Designing a minibinder against a lipocalin-like protein

The target, a lipocalin-like protein from Prolixibacteraceae or possibly one domain of it: MSDTIDITGRWLFSEDFGYGTDSGYVDLEQKGSRLSGTLQFAEQIEGEETFIVRQEIYGTVTGRIVSMKSKSCEILFNNQDITYELDSWKGKITDEGKITGNSIDDEGTTGRFVMERVNVQTSRSSDDISFGIN

The starting binder, 77 residues long: QDKEEEYEEYKRNLEELFDKADFVFDMMKIVKEKGKKGEISPEEAKNIMKNLESLFKQITKQISKLIKKRKKELKEQ

Predicted structure:
Amino acid sequence: MSDTIDITGRWLFSEDFGYGTDSGYVDLEQKGSRLSGTLQFAEQIEGEETFIVRQEIYGTVTGRIVSMKSKSCEILFNNQDITYELDSWKGKITDEGKITGNSIDDEGTTGRFVMERVNVQTSRSSDDISFGIN
Amino acid sequence: QDKEEEYEEYKRNLEELFDKADFVFDMMKIVKEKGKKGEISPEEAKNIMKNLESLFKQITKQISKLIKKRKKELKEQ
């Protein structure tokens, strides 16, 4: 219990799978060791039009180990008849507070991903101690 | 310091653009549902969808440019 790190919040998400990249963010909600959330990213493959994927995800946090899987996915405005495979991600919470690791799809294609917190301030004051020292 | 400001600006701009894309896509879903229910005619639905699709493509292009700009910023470090 004392070793469980709370990763609830919005995270910038990036992923590199060699022939392309994903860039976007994920909103996570953590209840105990269970994760749920929404992952959105723009996928860029050289020579192809950029498209946006929105995915419902679920997973777990155990210590510093983060595991996430797609439960469903939707390509926003799929004018190109793209079919998107469900993915999974395994990573670790680093000392710097990032989450880094690998992704794998159903075909065995692997990628590296990095997540960094988006500083979601209410923009109230420089004295907002709830965000740490700043 | 300038690197930190570039990163914070990237995060903010990306978030705004994705929020816009989500909104436009949700509007597309609403228009499709209204068309199915007969609340708007097929011709009205088609015209509205054409405009929403154009807007969505422009937002996606902006997202693509923002990401490419960020990749270039990282290479200049």

The site lies along several target strands and nearby loops. It mixes hydrophobic residues (Leu12, Leu76, Phe77) with polar ones (Gln40, Gln44) and charged ones (Arg10, Arg54, Glu74). The binder lays two helices across it. Nothing here is measured in a lab: structures and outcomes alike come from computer prediction. Each candidate carries swaps in the binder and is compared with the running best, initially the starting design.

1. What happens with Ser64Thr and Lys71Ser, both in the second helix? The candidate comes out far behind in the prediction. Ser64 hydrogen-bonds to target Gln44 and Thr50, whereas threonine only grazes them. Lys71 bonds to target Thr21 and Gln44, while the shorter serine finds no steady partner. Binder Thr60 also loses its packing on target Thr50. Added bulk at 64, lost reach at 71, or both could be responsible.

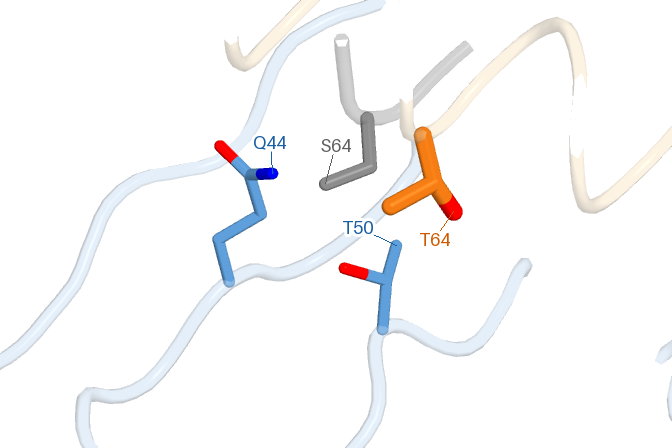
Ser64Thr near target Gln44 and Thr50, with the old side chain gray, the new one orange and target residues blue. Each close-up shows one of several predicted models, with close polar atoms joined by dashes; a bond that most other predictions lack is treated as absent in the text.

2. How do Asp22Asn and Phe25Tyr fare in the first helix? They are predicted to stabilize the complex, and this candidate becomes the running best. Asn22 keeps the hydrogen bond to target Gln40 and replaces a salt bridge to target Arg54 with a hydrogen bond. Binder Tyr25 packs on target Glu74 and Leu76 as phenylalanine does, and adds a hydrogen bond to Glu74, a natural partner for its hydroxyl. The gain belongs to the pair, and comes although binder Asp26 also loses its salt bridge to Arg54.

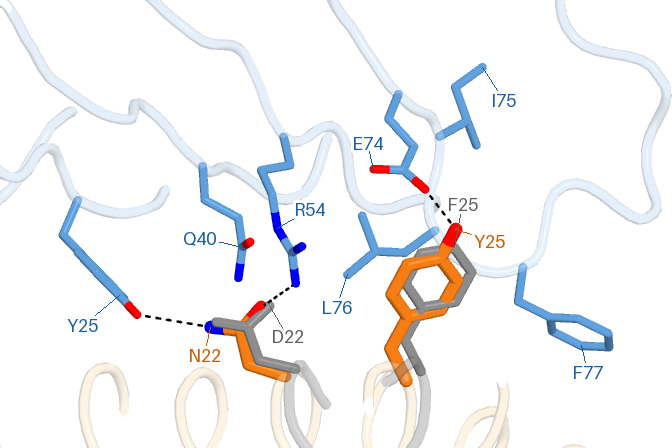
Phe25Tyr and Asp22Asn with target Tyr25, Gln40, Arg54, Glu74 and Leu76.

3. What follows from Tyr10Arg with Tyr25Leu? The candidate scores far below the running best, and the model cannot place it with confidence. The swaps remove one ring that rests on target Leu12 and another that lies against target Glu74 and Leu76. Leucine cannot hydrogen-bond to Glu74, and arginine brings charge to a hydrophobic contact, so either may matter.

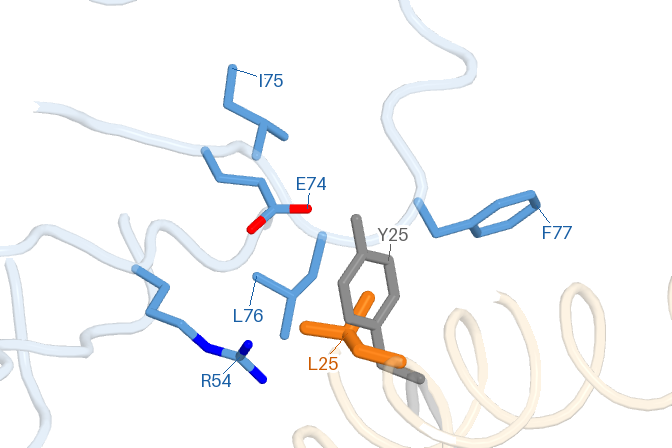
Tyr25Leu laid onto the earlier pose, near target Glu74, Leu76 and Phe77.

4. What about Leu14Tyr with Asn22Thr? The pair is predicted to be severely damaging, and no reliable pose emerges. Leu14 sits against target Gly24, where the absence of a side chain lets the helix come close and a tyrosine may not fit. Threonine also replaces the amide that bonds to target Gln40 and Arg54.

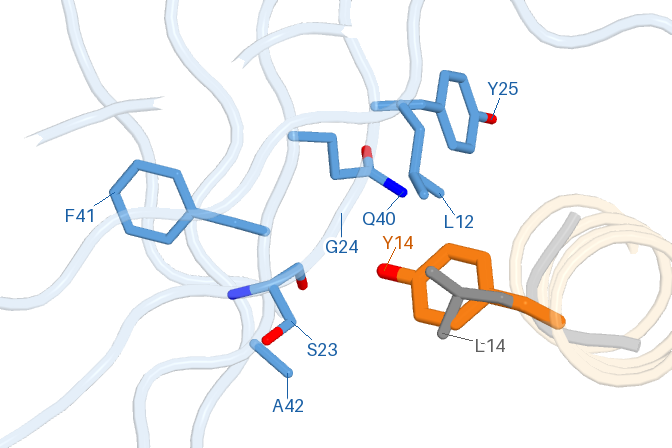
Leu14Tyr laid onto the earlier pose, near target Leu12, Gly24 and Tyr25.

5. Where do Arg12Phe and Ile67His leave the design? It comes out behind in the prediction. Binder position 12 has no steady target contact with either residue, which points tentatively to 67. There, isoleucine's packing on target Ser23 and Gln44 gives way to a hydrogen bond from histidine to Ser23. Binder Thr60 gains contact with target Ile52, but binder Lys71 loses its hydrogen bonds and binder Tyr10 its packing.

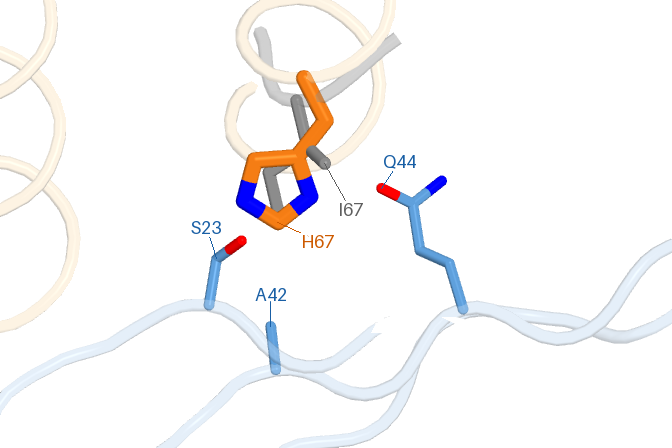
Ile67His with target Ser23, Ala42 and Gln44.

6. What is the effect of Phe18His with Ser64His? They are predicted to destabilize the complex greatly, leaving its arrangement uncertain. Phe18 lies at the center of the interface, against target Gly24, Tyr25, Gln40, Phe41 and Ala42. A polar ring probably suits that enclosed spot poorly, and histidine may also be too large for serine's place beside target Thr50.

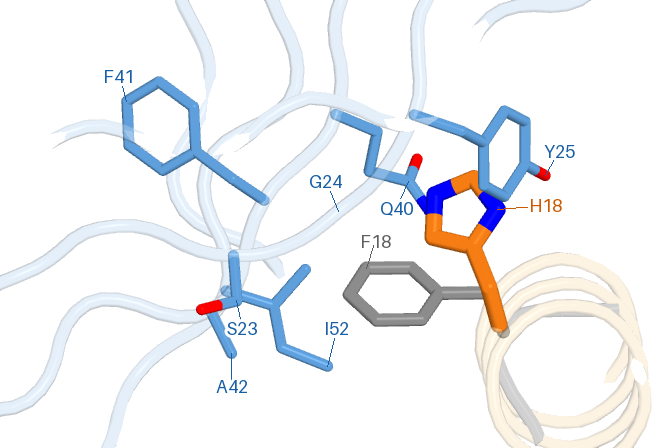
Phe18His laid onto the earlier pose, near target Gly24, Tyr25, Gln40, Phe41 and Ala42.

7. How does Phe18Met with Lys65Ala compare? The pair is predicted to be tolerated, with no clear gain, so the running best stays. Met18 packs on target Tyr25, Gln40, Phe41 and Ile52 and makes a backbone hydrogen bond with Gln40. A flexible hydrophobic chain seems able to stand in for the ring. Binder position 65 has no steady contact before or after.

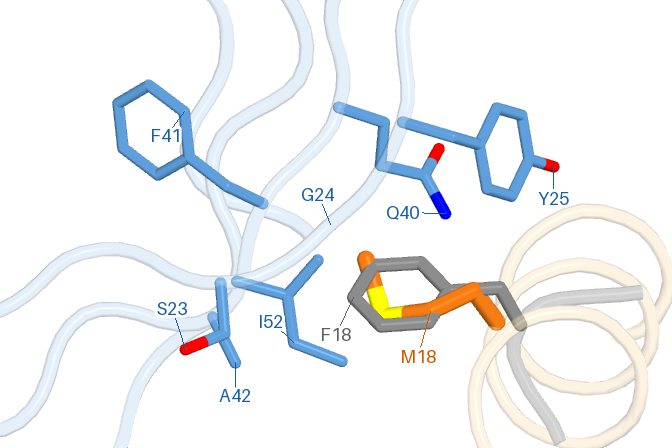
Phe18Met with target Tyr25, Gln40, Phe41 and Ile52.

8. And Phe18Ile with Lys29Tyr? This candidate scores far below the running best and has no trustworthy pose. Isoleucine is hydrophobic, but it branches near the backbone and may fail to fill the space that phenylalanine and methionine reach. The other swap removes a positive charge near target Arg54, seemingly a relief, but introduces a bulky ring whose effect is unknown.

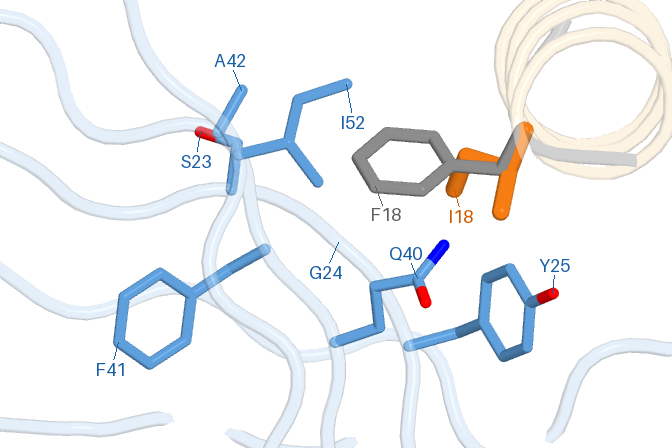
Phe18Ile laid onto the earlier pose, near target Tyr25, Gln40, Phe41 and Ile52.

9. What comes of Lys11Gln and Asn22Ile? The prediction is about level, and neither is kept. Binder position 11 shifts its packing from target Leu12 to Val118. Ile22 packs on target Gln40 in place of asparagine's hydrogen bonds, while binder Asp26 regains its salt bridge to target Arg54, perhaps compensating. Hydrogen bonds from position 22 therefore appear dispensable here.

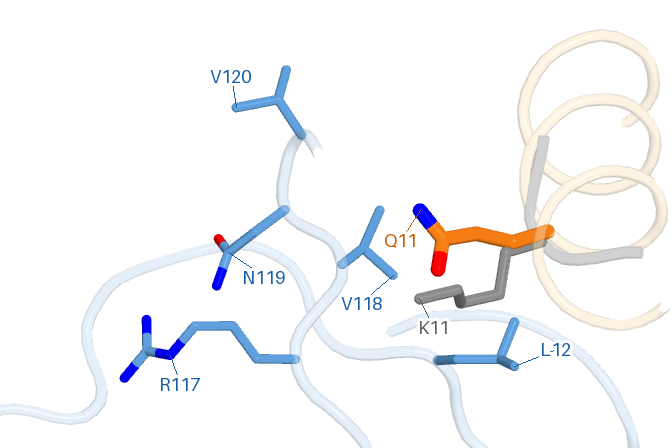
Lys11Gln with target Leu12, Arg117 and Val118.

10. How does the design respond to Tyr7Leu and Leu14Lys? It falls far behind in the prediction, with no dependable placement on the target. Tyr7 packs on target Leu12 and hydrogen-bonds to target Glu116, a bond leucine cannot make. Lys14 would put a charge into the close contact with target Gly24, where it could be costly to bury.

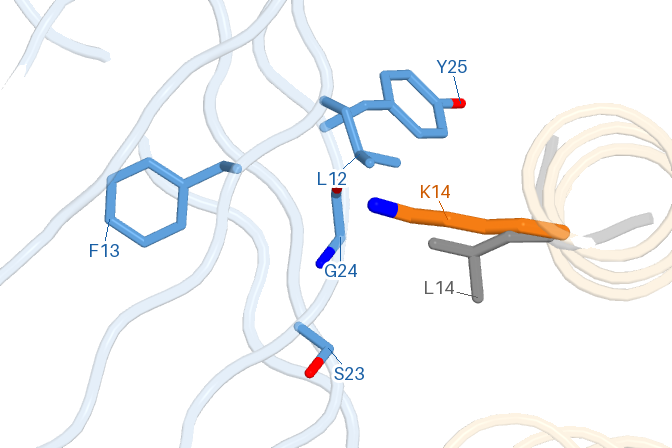
Leu14Lys laid onto the earlier pose, near target Leu12, Ser23 and Gly24.

11. What do Leu14Val and Asn22Gln do? They are predicted to be highly damaging. Val14 loses the packing on target Gly24 and only brushes target Leu12. Gln22 makes faint contact with target Gln40, Arg54 and Leu76 in place of firm hydrogen bonds. Both swaps preserve chemistry but alter length, suggesting that fit matters at one or both positions.

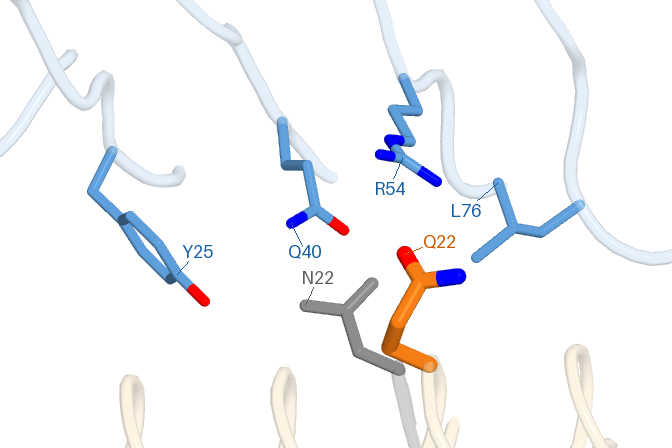
Asn22Gln with target Tyr25, Gln40, Arg54 and Leu76.

12. What is the result of Glu15Ser with Tyr25Phe? The candidate scores below the running best. Ser15 makes a hydrogen bond to target Arg10 where glutamate makes a salt bridge. Phe25 still packs on target Leu76 but loses Glu74. Polar contacts gained by binder Lys11, Asp19 and Asp26 do not make up the difference. This fits a useful role for the tyrosine hydroxyl, without isolating it.

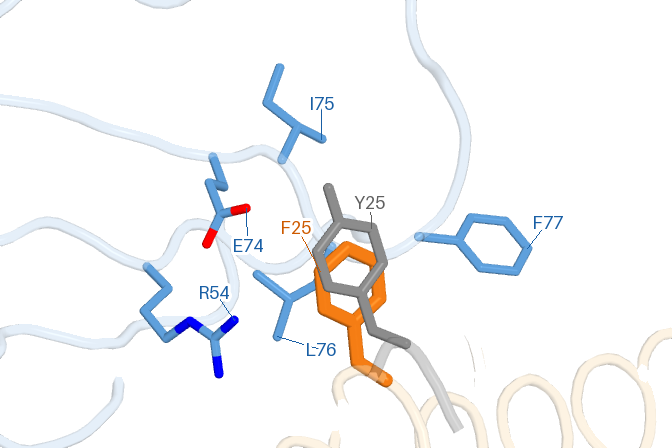
Tyr25Phe with target Arg54, Glu74 and Leu76.

13. How do Asp19Tyr and Asn22Gln turn out? They are predicted to destabilize the complex. Asp19 forms a salt bridge with target Arg10 in the running best, whereas tyrosine finds no steady contact. Gln22 bonds to target Arg54 but not Gln40. The loss is smaller than when Asn22Gln accompanies Leu14Val, hinting that valine contributes to that larger drop.

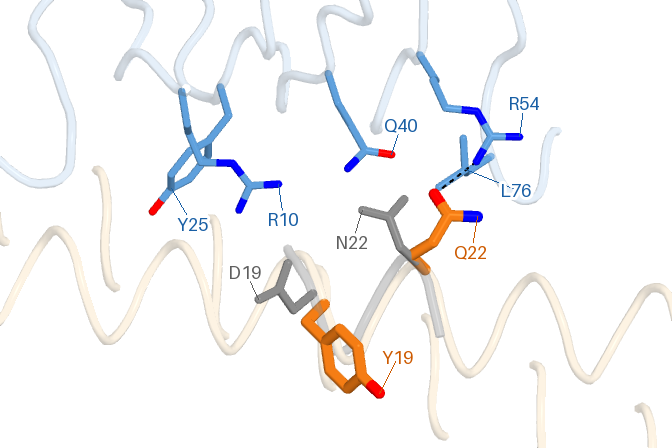
Asn22Gln and Asp19Tyr with target Arg10, Gln40 and Arg54.

14. What happens when Ser64Ala joins Lys68Asp? The candidate comes out ahead in the prediction and becomes the running best. Ala64 gives up serine's hydrogen bonds but still packs on target Thr50. One helical turn away, Asp68 hydrogen-bonds to target Gln44, which lysine scarcely reaches. Given the results with threonine and histidine, small size may matter more at 64 than a hydroxyl.

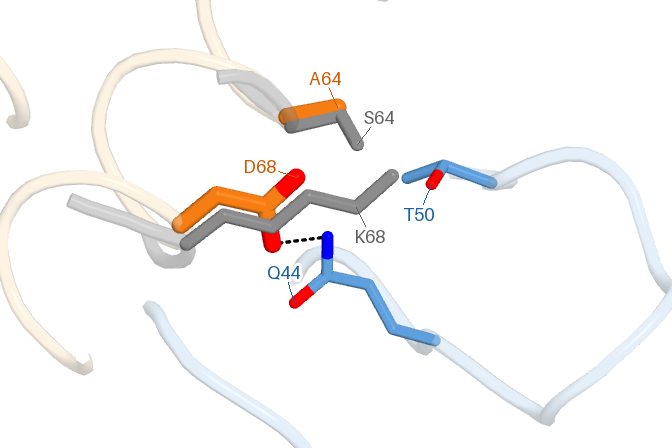
Ser64Ala and Lys68Asp with target Gln44 and Thr50.

15. Where does Phe18Trp with Ala21Lys land? It scores far below the running best, and its position on the target is unresolved. Phe18 now also packs on target Ile52, which binder Ala21 lightly touches. Enlarging both neighbors probably overcrowds this patch, and lysine adds a charge beside a hydrophobic residue.

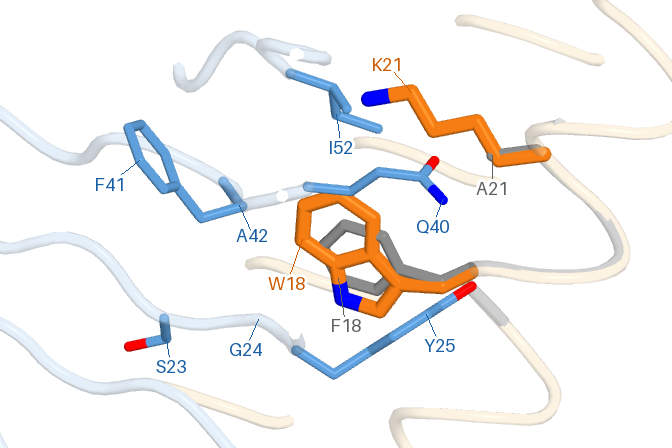
Phe18Trp and Ala21Lys laid onto the earlier pose, near target Tyr25, Phe41 and Ile52.

16. What do Glu15Leu and Asp26Ala bring? They are predicted to be advantageous, and both enter the running best. Each removes a salt bridge, to target Arg10 and Arg54 respectively. Leu15 still packs on Arg10 and extends to target Tyr25 and Val118, while Ala26 has no steady contact. Binder Asn22 gains a hydrogen bond to target Tyr25, though binder Leu14 loses its packing on target Gly24. Broader hydrophobic contact at 15, which the small serine does not supply, may outweigh the lost charge pairs.

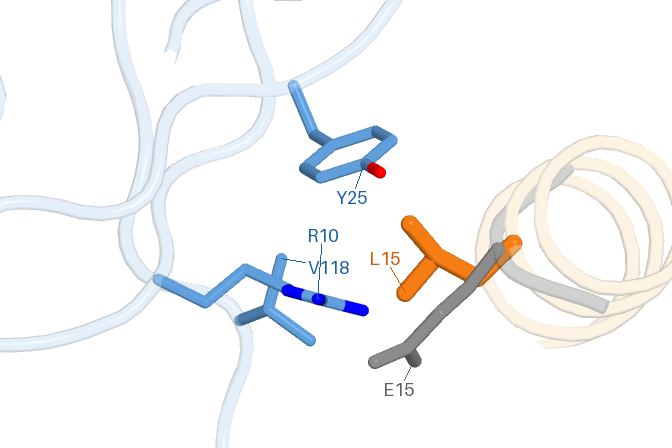
Glu15Leu with target Arg10, Tyr25 and Val118.

17. How do Lys11Glu and Phe18Met fare together? They are predicted to be tolerated, scoring about even, and the running best is unchanged. Glu11 keeps the packing on target Leu12, reaches target Val118 and bonds to the backbone of target Asn119. Met18 covers phenylalanine's patch except target Gly24, which binder Leu14 touches again. The contacts do not explain why these additions bring no gain.

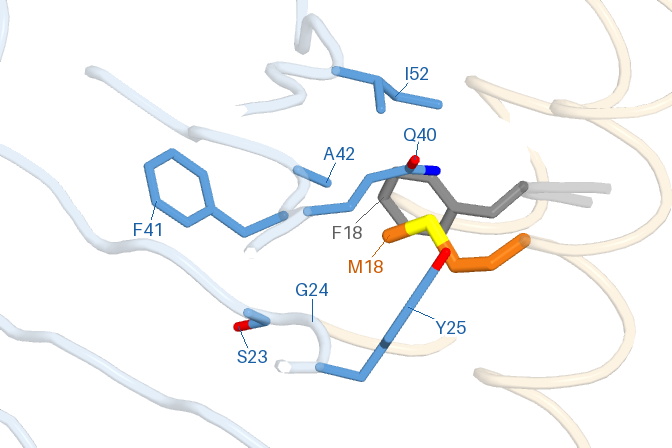
Phe18Met with target Tyr25, Gln40, Phe41, Ala42 and Ile52.

The best design overall is candidate 16, which carries Glu15Leu, Asp22Asn, Phe25Tyr, Asp26Ala, Ser64Ala and Lys68Asp. It scores far above the start, with a confidently predicted interface.

Its sequence: QDKEEEYEEYKRNLLELFDKANFVYAMMKIVKEKGKKGEISPEEAKNIMKNLESLFKQITKQIAKLIDKRKKELKEQ

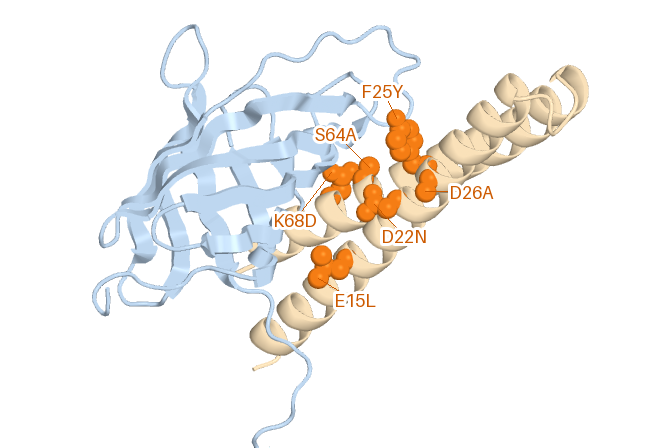
The whole final complex, with the target pale blue, the binder pale orange and side chains that differ from the start as orange spheres.

What does this target want from a binder? Because the swaps come in pairs, preferences at single positions are inferences. In the first helix, the predictions favor phenylalanine or methionine at 18, in the patch around target Phe41, flanked by leucines at 14 and 15. They favor Asn22 toward target Gln40 and Arg54, though isoleucine is tolerated, and tyrosine at 25 against target Glu74 and Leu76. Binder Tyr7 and Tyr10 cover target Leu12, while position 11 accepts varied long polar side chains.

In the second helix, the predictions favor a small residue at 64 against target Thr50, with Ile67, Asp68 and Lys71 gathered around target Gln44. Binder Phe56 and its neighbors pack on target Phe77, although no swap tests them.

The predictions disfavor histidine, isoleucine or tryptophan at 18, replacing Leu14, removing the hydroxyl or ring at 25, and adding bulk at 21 or 64. Salt bridges from binder positions 15, 22 and 26 appear expendable when close packing and well-placed hydrogen bonds take over.